# Designing a minibinder for putative phosphoserine phosphatase 2

This site asks a binder to cover exposed aromatic and aliphatic side chains while accommodating the charges and backbone groups scattered among them. Burying nonpolar surface is generally favorable, but polar groups stripped of water need new partners. The target is putative phosphoserine phosphatase 2 from Hydrogenobacter thermophilus, and the binder is a helical protein of 79 residues. All structures and binding outcomes here are computed, not measured.

Target sequence: MKRLYLVRHAQSEYNEKGIFQGRLDSDLTPLGFVQARLLAREFLKKKVDIIYSSPQRRAYKTALTISDMLGTQLVVDERLREMSFGEYEGKHFWSMLEAHKDVFLNWLSNPVKHPLPTQESMEEFEKRVRSFLEDVKSSHYQNMLIVAHGGTLHAIVCLLTGIGLENLWNIHMDNAGITEIHMEGEKSTLVYLNKLCHTRQLT

Starting binder: MSEAEEIVEEFKNYIDNFNDNMSDEMKEALKRLLDLAMKIFGDELLKELKEIEKTAKSLKEIIRQLREVLEKLFVRKIM

Modelled complex:
């Protein structure tokens, strides 16, 4: 049986500012660094054989904080990058809604049926996530930690549980939230989604 | 009708009655966004809506605070 821990990166500057990031790169906030340290303390209690991270700074710095505390190998994987939102990257939330009402709301409801113009195609996105998951299934590591982004981690959940990518935005994960999936043969079990008790003292 | 459904309908009525430079298209978009937020965030949204009703002193203030709450929730989710 394999254990897969999914961690959404800690709070970034663009999270705080309400800006669509996608492939845009921003650093962790002061709160984000605190979240990353609390994540690392939580993972001291768990067996982690390897850490995979998105190359993007917000995910990499979260993963590096955990790797440094645990002494666990950290591997960067390009397939874990956030979905590209194309020309919408850098736009503020209300600017999107005001300028592109139906496009934006339809995308939130079903991103497979209603993709954003110029975004990374859902087919290419699914292909790279499935490619990563095939390597996870064939890996000799048993306990893996994956540090990435909302879209990418939601896709991992959708694909492993079989609910489909049309539900991409019907899953919620907070910054520094932990999700645990068990994999055995062709079966996957979602053990918990978006666990936050390790950050409770920040609220 | 549940408490959550009742509060969402109240806020839809607030949106419909708002007359300060919001188009009918934007009112419909905001109501759709509110429905999506309730499906996704559930009790977290409900708590925020109740707080708005307790503290806001005008329809303009209700709508302003509703927009702030919706932005906060969706920005955290998608960003």
């Amino acid at each position: 049986m394999k254990r897969l821990y999914l961690v959404r990166h800690a709070q970034s500057e663009y999270n705080e500012k309400g800006i669509f990031q996608g492939r845009l790169d921003s650093d962790l906030t002061p709160l984000g660094f605190v979240q990353a340290r609390l994540l690392a303390r939580e993972f001291l209690k768990k067996k982690v054989d390897i850490i995979y991270s998105s190359p993007q700074r917000r995910a990499y710095k979260t993963a590096l904080t955990i790797s440094d505390m645990l002494g666990t190998q950290l591997v960067v994987d390009e397939r874990l990058r956030e979905m590209s939102f194309g020309e919408y990257e850098g736009k503020h939330f209300w600017s999107m809604l005001e300028a592109h009402k139906d496009v934006f709301l339809n995308w939130l409801s079903n991103p497979v049926k209603h993709p954003l113009p110029t975004q990374e195609s859902m087919e290419e996105f699914e292909k790279r996530v499935r490619s990563f998951l095939e390597d996870v299934k064939s890996s000799h590591y048993q306990n893996m930690l994956i540090v990435a982004h909302g879209g990418t981690l939601h896709a991992i959940v959708c694909l492993l549980t079989g609910i489909g990518l049309e539900n991409l935005w019907n899953i919620h994960m907070d910054n520094a939230g932990i999700t645990e999936i068990h994999m055995e043969g062709e079966k996957s079990t979602l053990v918990y989604l978006n666990k936050l008790c390790h950050t409770r003292q920040l609220t | 009708m549940s408490e959550a459904e009742e509060i969402v309908e109240e806020f839809k009525n607030y949106i419909d009655n708002f007359n300060d430079n919001m188009s009918d298209e934007m009112k419909e978009a905001l109501k759709r966004l509110l429905d999506l937020a309730m499906k996704i965030f559930g009790d977290e949204l409900l708590k925020e809506l109740k707080e708005i009703e307790k503290t806001a002193k005008s329809l303009k203030e209700i709508i302003r605070q509703l927009r702030e709450v919706l932005e906060k929730l969706f920005v955290r989710k998608i960003m």

The binder meets the target through helix 2, helix 4 and its C-terminal residue. Each design makes one mutation in the incumbent, the best design up to that point.

## K77Y

Binder Lys77, in helix 4, lies against target Trp169 and His172 and hydrogen-bonds to the backbone of Trp169 and Ile171. Taken on its own, K77Y appears neutral for predicted binding, and the incumbent stays.

Tyrosine keeps both packing partners, adds target His154 and bonds to the backbone of Trp169 and Asn170. It seems to do an equivalent job.

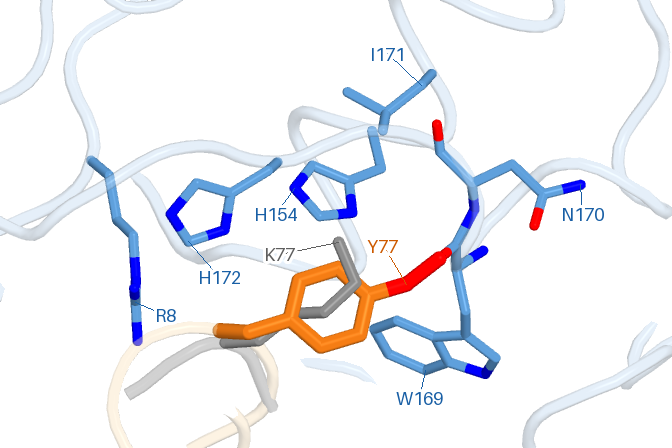
K77Y, with the old side chain gray, the new one orange and target residues, including His154, Trp169 and His172, blue. Only one of the repeated predictions is pictured each time, with dashes for its possible hydrogen bonds; some don't hold up in repeat predictions, and the text doesn't count them.

## A29G

Binder Ala29, in helix 2, rests against target Lys101. The modelled interface after A29G is less stable, so alanine stays.

Glycine only grazes target Leu97, Lys101 and Leu105. Removing the methyl group probably costs both packing and helix stability.

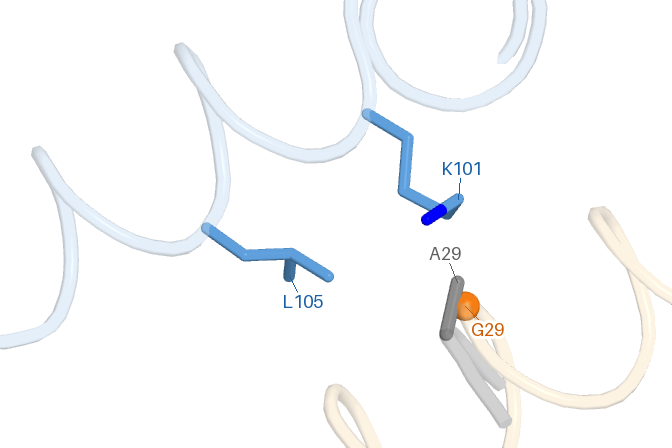
A29G beside target Lys101 and Leu105.

## I40Q

Binder Ile40, in helix 2, hardly reaches target Trp169. With I40Q, the predicted hold on the target is tighter, and this design becomes the incumbent.

Glutamine lies against Trp169 and hydrogen-bonds to the target backbone at Leu108 and Trp169. Its amide likely satisfies polar groups that isoleucine cannot.

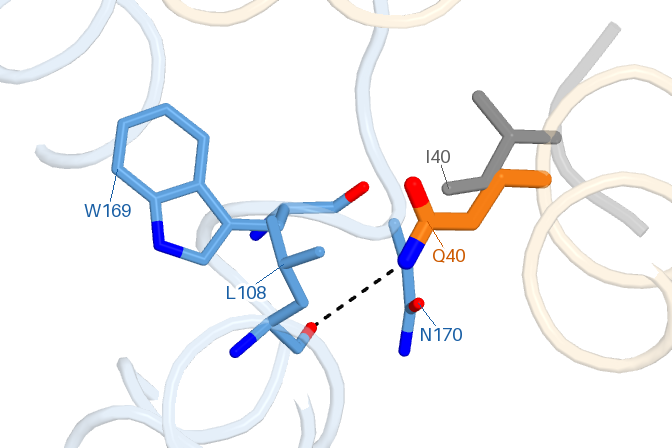
I40Q with target Leu108, Trp169 and Asn170.

## E71Q

Binder Glu71, in helix 4, hydrogen-bonds to target His92 and Trp94 and contacts the Phe93 and Trp94 side chains. E71Q is probably a neutral change by prediction, and it is not kept.

Glutamine retains the packing and the Trp94 bond. The His92 bond goes, as does the salt bridge from binder Arg32 to target Asp102, suggesting that neither is essential.

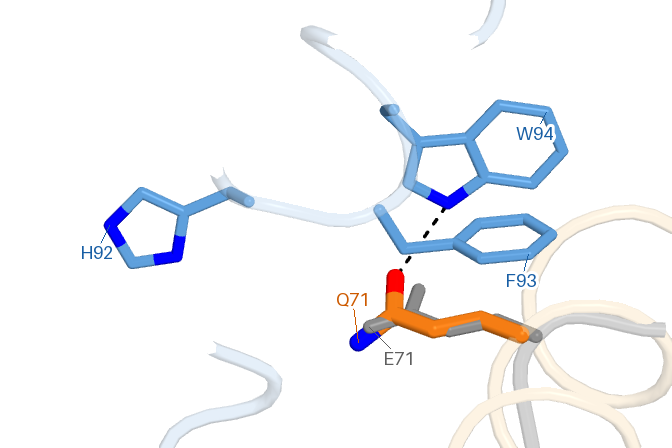
E71Q near target His92, Phe93 and Trp94.

## N17D

Binder Asn17, in helix 1, has no lasting contact with the target. Against the incumbent, N17D slightly raises predicted affinity and is carried forward.

Aspartate forms no lasting contact either, so the contacts do not explain this small gain.

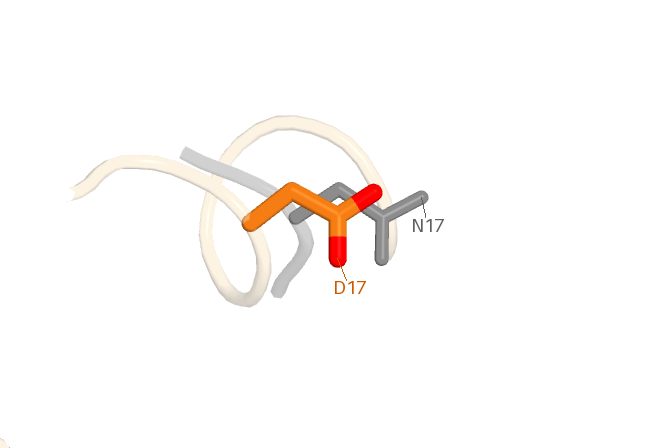
N17D, with no target residue close enough to draw.

## A29G

Binder Ala29 still touches target Lys101, now in a design carrying Gln40 and Asp17. Predicted binding deteriorates with A29G, which is again dropped.

Glycine makes only glancing contacts, and binder Met26 again loses target Lys101. The repeat supports a role for the methyl group.

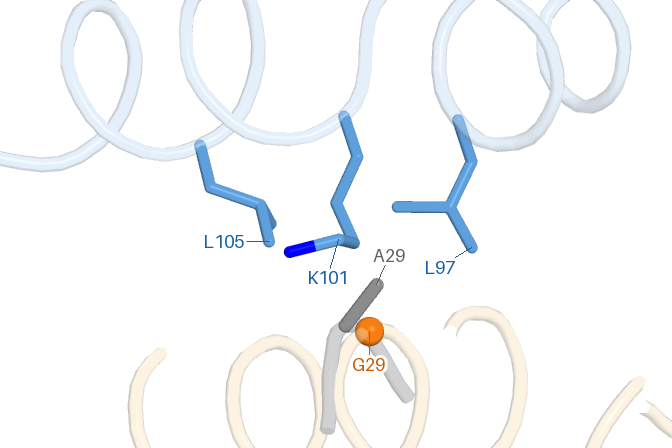
A29G with target Leu97, Lys101 and Leu105.

## M79I

The binder's terminal Met79 nestles against target Gly18, Ile19, Phe20 and Phe93, while its backbone bonds to Asn15 and Gln21. By itself, M79I is predicted to disfavor binding and is set aside.

Isoleucine touches target Phe20 and Trp107, with backbone bonds to Arg8 and Asn15. The shorter, branched chain apparently cannot cover the surface that flexible methionine does.

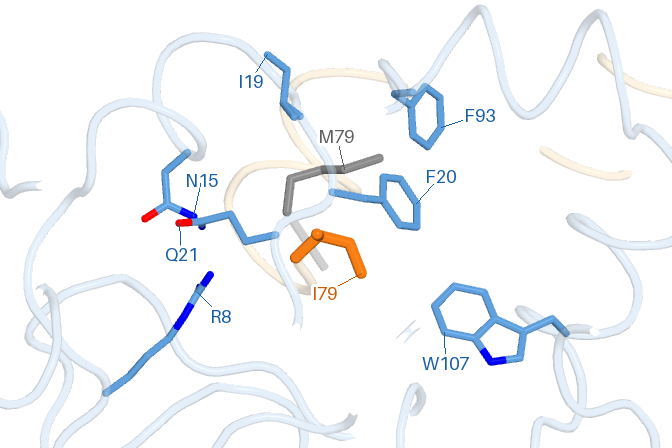
M79I among target Arg8, Asn15, Phe20 and Trp107.

## A29Y

A29Y puts a large ring where binder Ala29 meets target Lys101. The resulting interface is predicted to be less stable, and the incumbent stands.

Tyrosine reaches target Lys101, Asp102 and Leu105, but binder Met26 loses Lys101 and binder Met79 loses target Asn15 and Phe20. The bulk may shift how the binder sits. Together with glycine, this suggests a narrow tolerance for size.

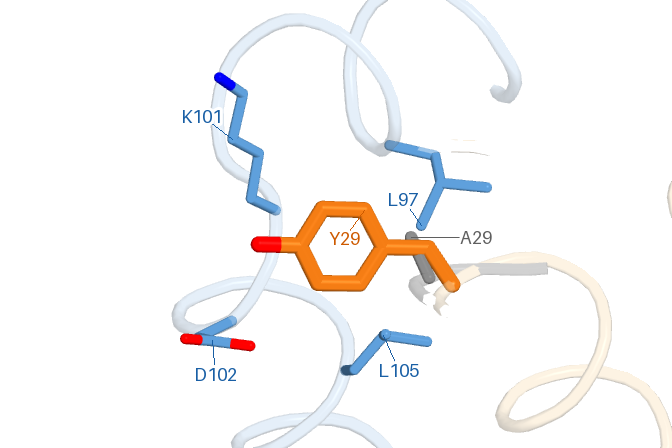
A29Y beside target Lys101, Asp102 and Leu105.

## R76H

Binder Arg76, in helix 4, forms a salt bridge with target Asp174, touches and hydrogen-bonds to His172, and bonds to Arg8 through its own backbone. After R76H, the computed hold is neither tighter nor looser, so arginine remains.

Histidine keeps the Arg8 bond and His172 packing and hydrogen-bonds to Asp174, which may compensate for the lost salt bridge.

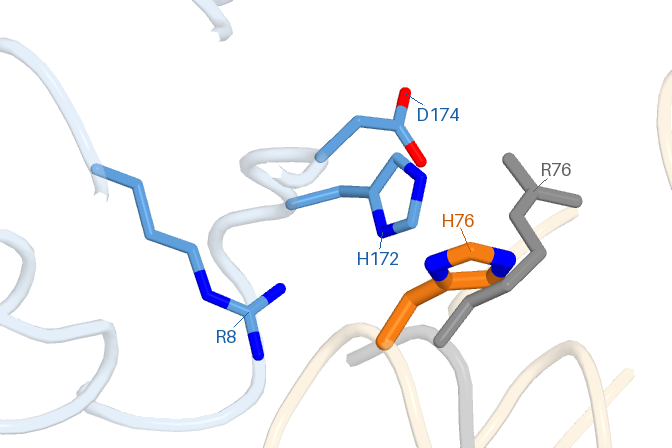
R76H with target Arg8, His172 and Asp174.

## Q40S

In the incumbent, Gln40 bonds to the backbone of target Leu108 and leans on Trp169. Q40S gives a worse predicted binder and is discarded.

Serine merely brushes Trp169 and makes no bond to Leu108. Comparison with isoleucine and glutamine suggests that this position needs both polarity and reach.

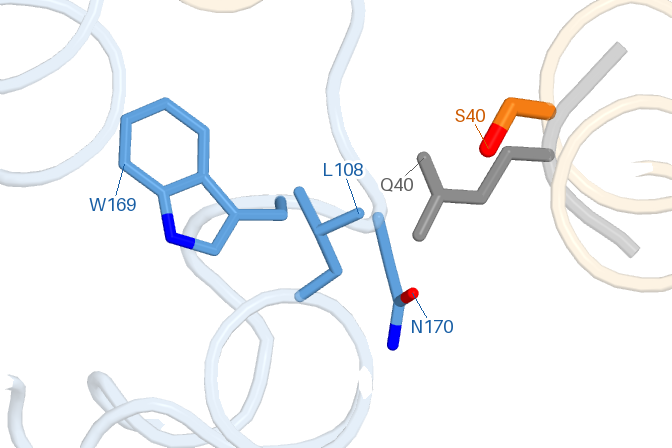
Q40S near target Leu108, Trp169 and Asn170.

## L36I

Binder Leu36, in helix 2, contacts target Leu105, Leu108 and Ser109. With the incumbent as the baseline, L36I raises predicted affinity, and this design takes over.

Isoleucine keeps both leucines and gives up Ser109. Its shape may suit this nonpolar patch better, although no added contact accounts for the gain.

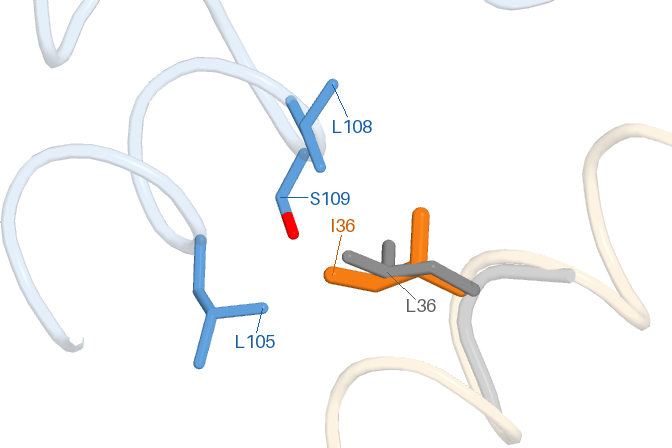
L36I beside target Leu105, Leu108 and Ser109.

## M79N

M79N places a small amide where binder Met79 covers target Gly18, Ile19, Phe20 and Phe93. Relative to the incumbent, modelled binding deteriorates, so methionine stays.

Asparagine bonds to the target backbone at Ile19 and Gln21, and its own backbone bonds to His9, but it packs against only Phe20 and Gln21. As with isoleucine, lost coverage is a likely cost, which the new bonds do not appear to repay.

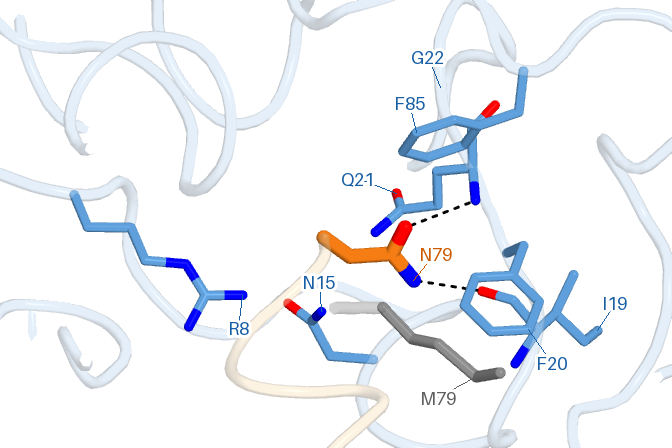
M79N among target Ile19, Phe20 and Gln21.

## E71M

E71M removes the carboxylate through which binder Glu71 bonds to target His92 and Trp94. Taken alone, it appears binding-neutral in the prediction and is not adopted.

Methionine lies across target His92, Phe93 and Trp94 without hydrogen bonds. Covering these rings may serve as well as bonding to them.

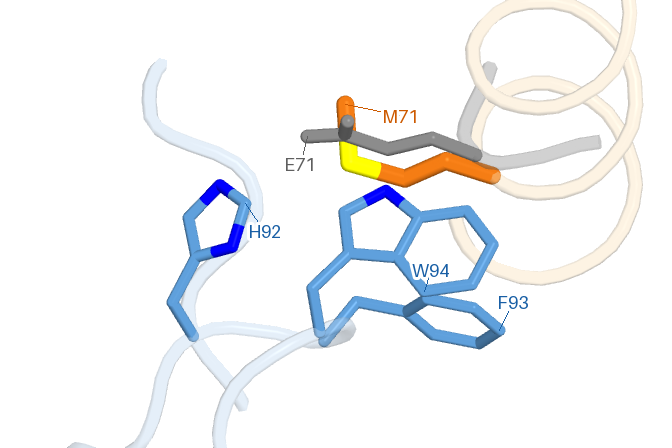
E71M with target His92, Phe93 and Trp94.

## R76H

Binder Arg76 still engages target Arg8, His172 and Asp174, now in a design carrying Ile36. Here the interface after R76H is predicted to be less stable, and arginine is retained.

Histidine keeps only the backbone bond to Arg8. The neutral R76H design also holds His172 and Asp174, so losing them may explain the difference. A mutation tolerated in one background need not be tolerated in another.

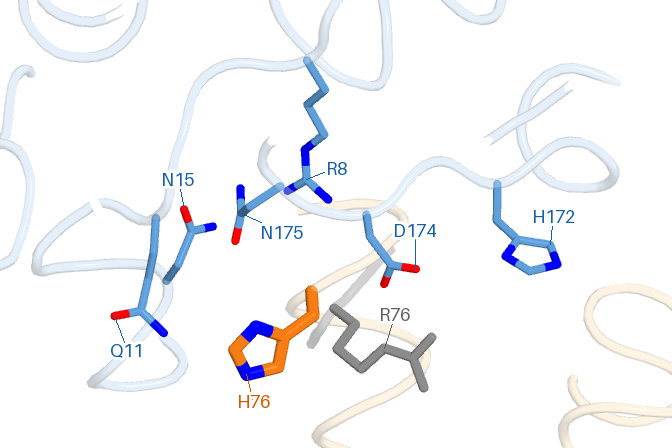
R76H near target Arg8, His172 and Asp174.

## R32Y

Binder Arg32, in helix 2, pairs with the charge of target Asp102, hydrogen-bonds to Asn106 and lies along Leu105. With R32Y, the predicted hold is far looser, and the mutation is rejected.

Tyrosine keeps only Leu105, and binder Met26 comes away from target Trp94, Leu97 and Lys101. Since E71Q sheds the Asp102 salt bridge without penalty, the large loss probably reflects this wider disruption.

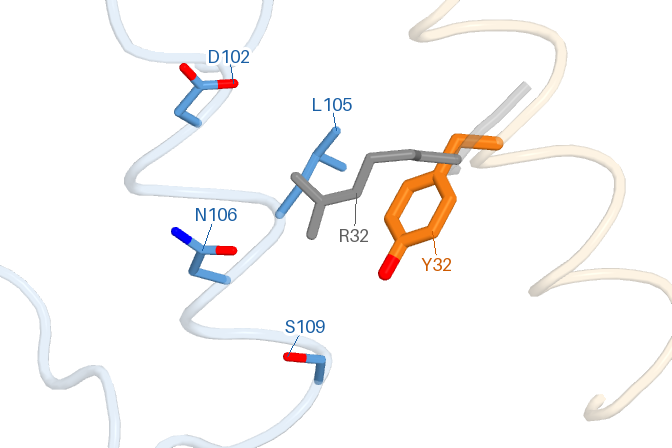
R32Y beside target Asp102, Leu105 and Asn106.

## R76Y

R76Y substitutes a neutral ring for binder Arg76, whose side chain engages target His172 and Asp174. The result is expected to be a worse binder and is not kept.

Tyrosine preserves the backbone bond to target Arg8 but settles against Asn15 and Glu16. Like the histidine results, this suggests that contact with His172 and Asp174 matters here.

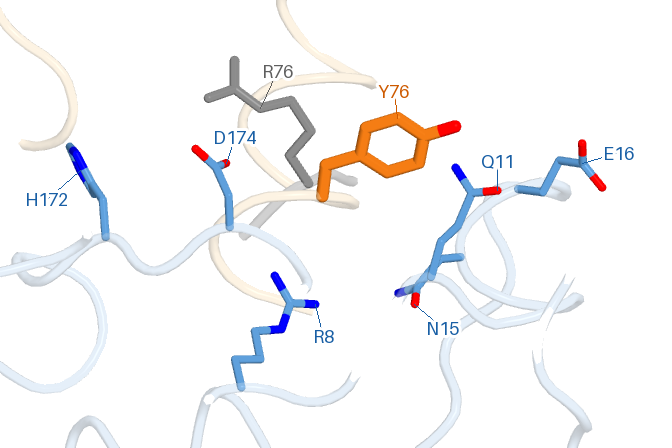
R76Y with target Asn15, Glu16, His172 and Asp174.

## E71L

E71L introduces a branched hydrocarbon where binder Glu71 meets target His92, Phe93 and Trp94. Predicted affinity stays at the incumbent's level, so glutamate remains.

Leucine covers all three rings. Every residue tried here touches Phe93 and Trp94, which plausibly explains the tolerance.

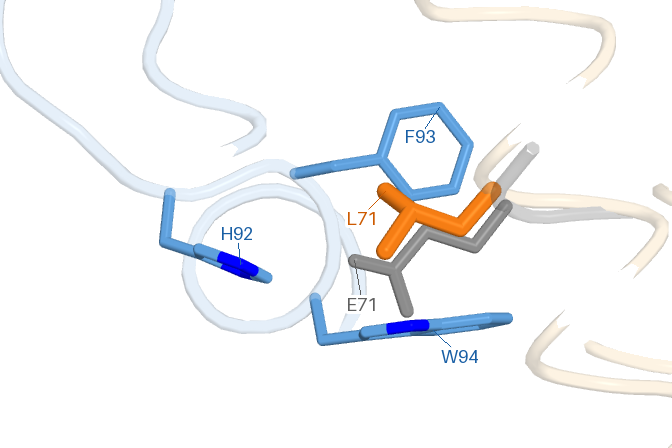
E71L beside target His92, Phe93 and Trp94.

## The resulting binder and what the target favors

The best design carries I40Q, N17D and L36I. It is predicted to bind far better than the start, and its interface is modelled with confidence.

Final binder: MSEAEEIVEEFKNYIDDFNDNMSDEMKEALKRLLDIAMKQFGDELLKELKEIEKTAKSLKEIIRQLREVLEKLFVRKIM

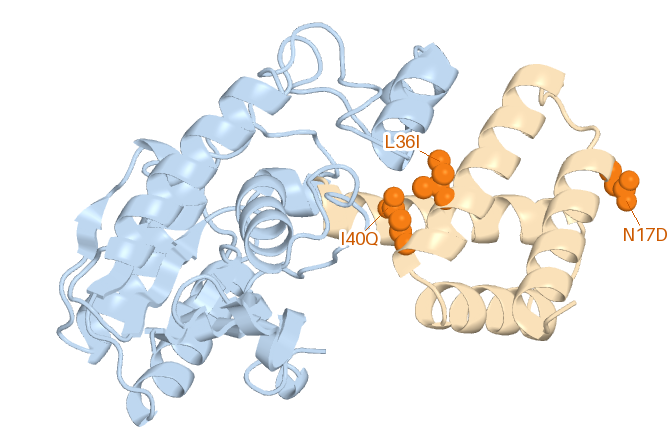
The final complex, with the target pale blue, the binder pale orange and the side chains changed by N17D, L36I and I40Q as orange spheres.

Along binder helix 2, the predictions favor a nonpolar face with long polar side chains beside it. Met26, Leu30 and Leu33 cover the region around target Trp94, though none is tested by mutation. Position 29 prefers alanine to glycine or tyrosine, and position 36 prefers isoleucine to leucine. Binder Arg32 reaches target Asp102 and Asn106, and binder Gln40 reaches the backbone of target Leu108. Away from the interface, Asp17 is slightly favored.

Toward the binder's C-terminus, the predictions favor arginine at 76, facing target His172 and Asp174, and a long, flexible, nonpolar methionine at 79. Binder Phe74, Val75 and Ile78 supply further packing that remains untested. Position 71 accepts polar or nonpolar chains that cover target Phe93 and Trp94, and position 77 accepts lysine or tyrosine.

The predictions argue against shortening the side chain at 40 or 79, against glycine or bulk at 29, and against tyrosine at 76 or, above all, at 32.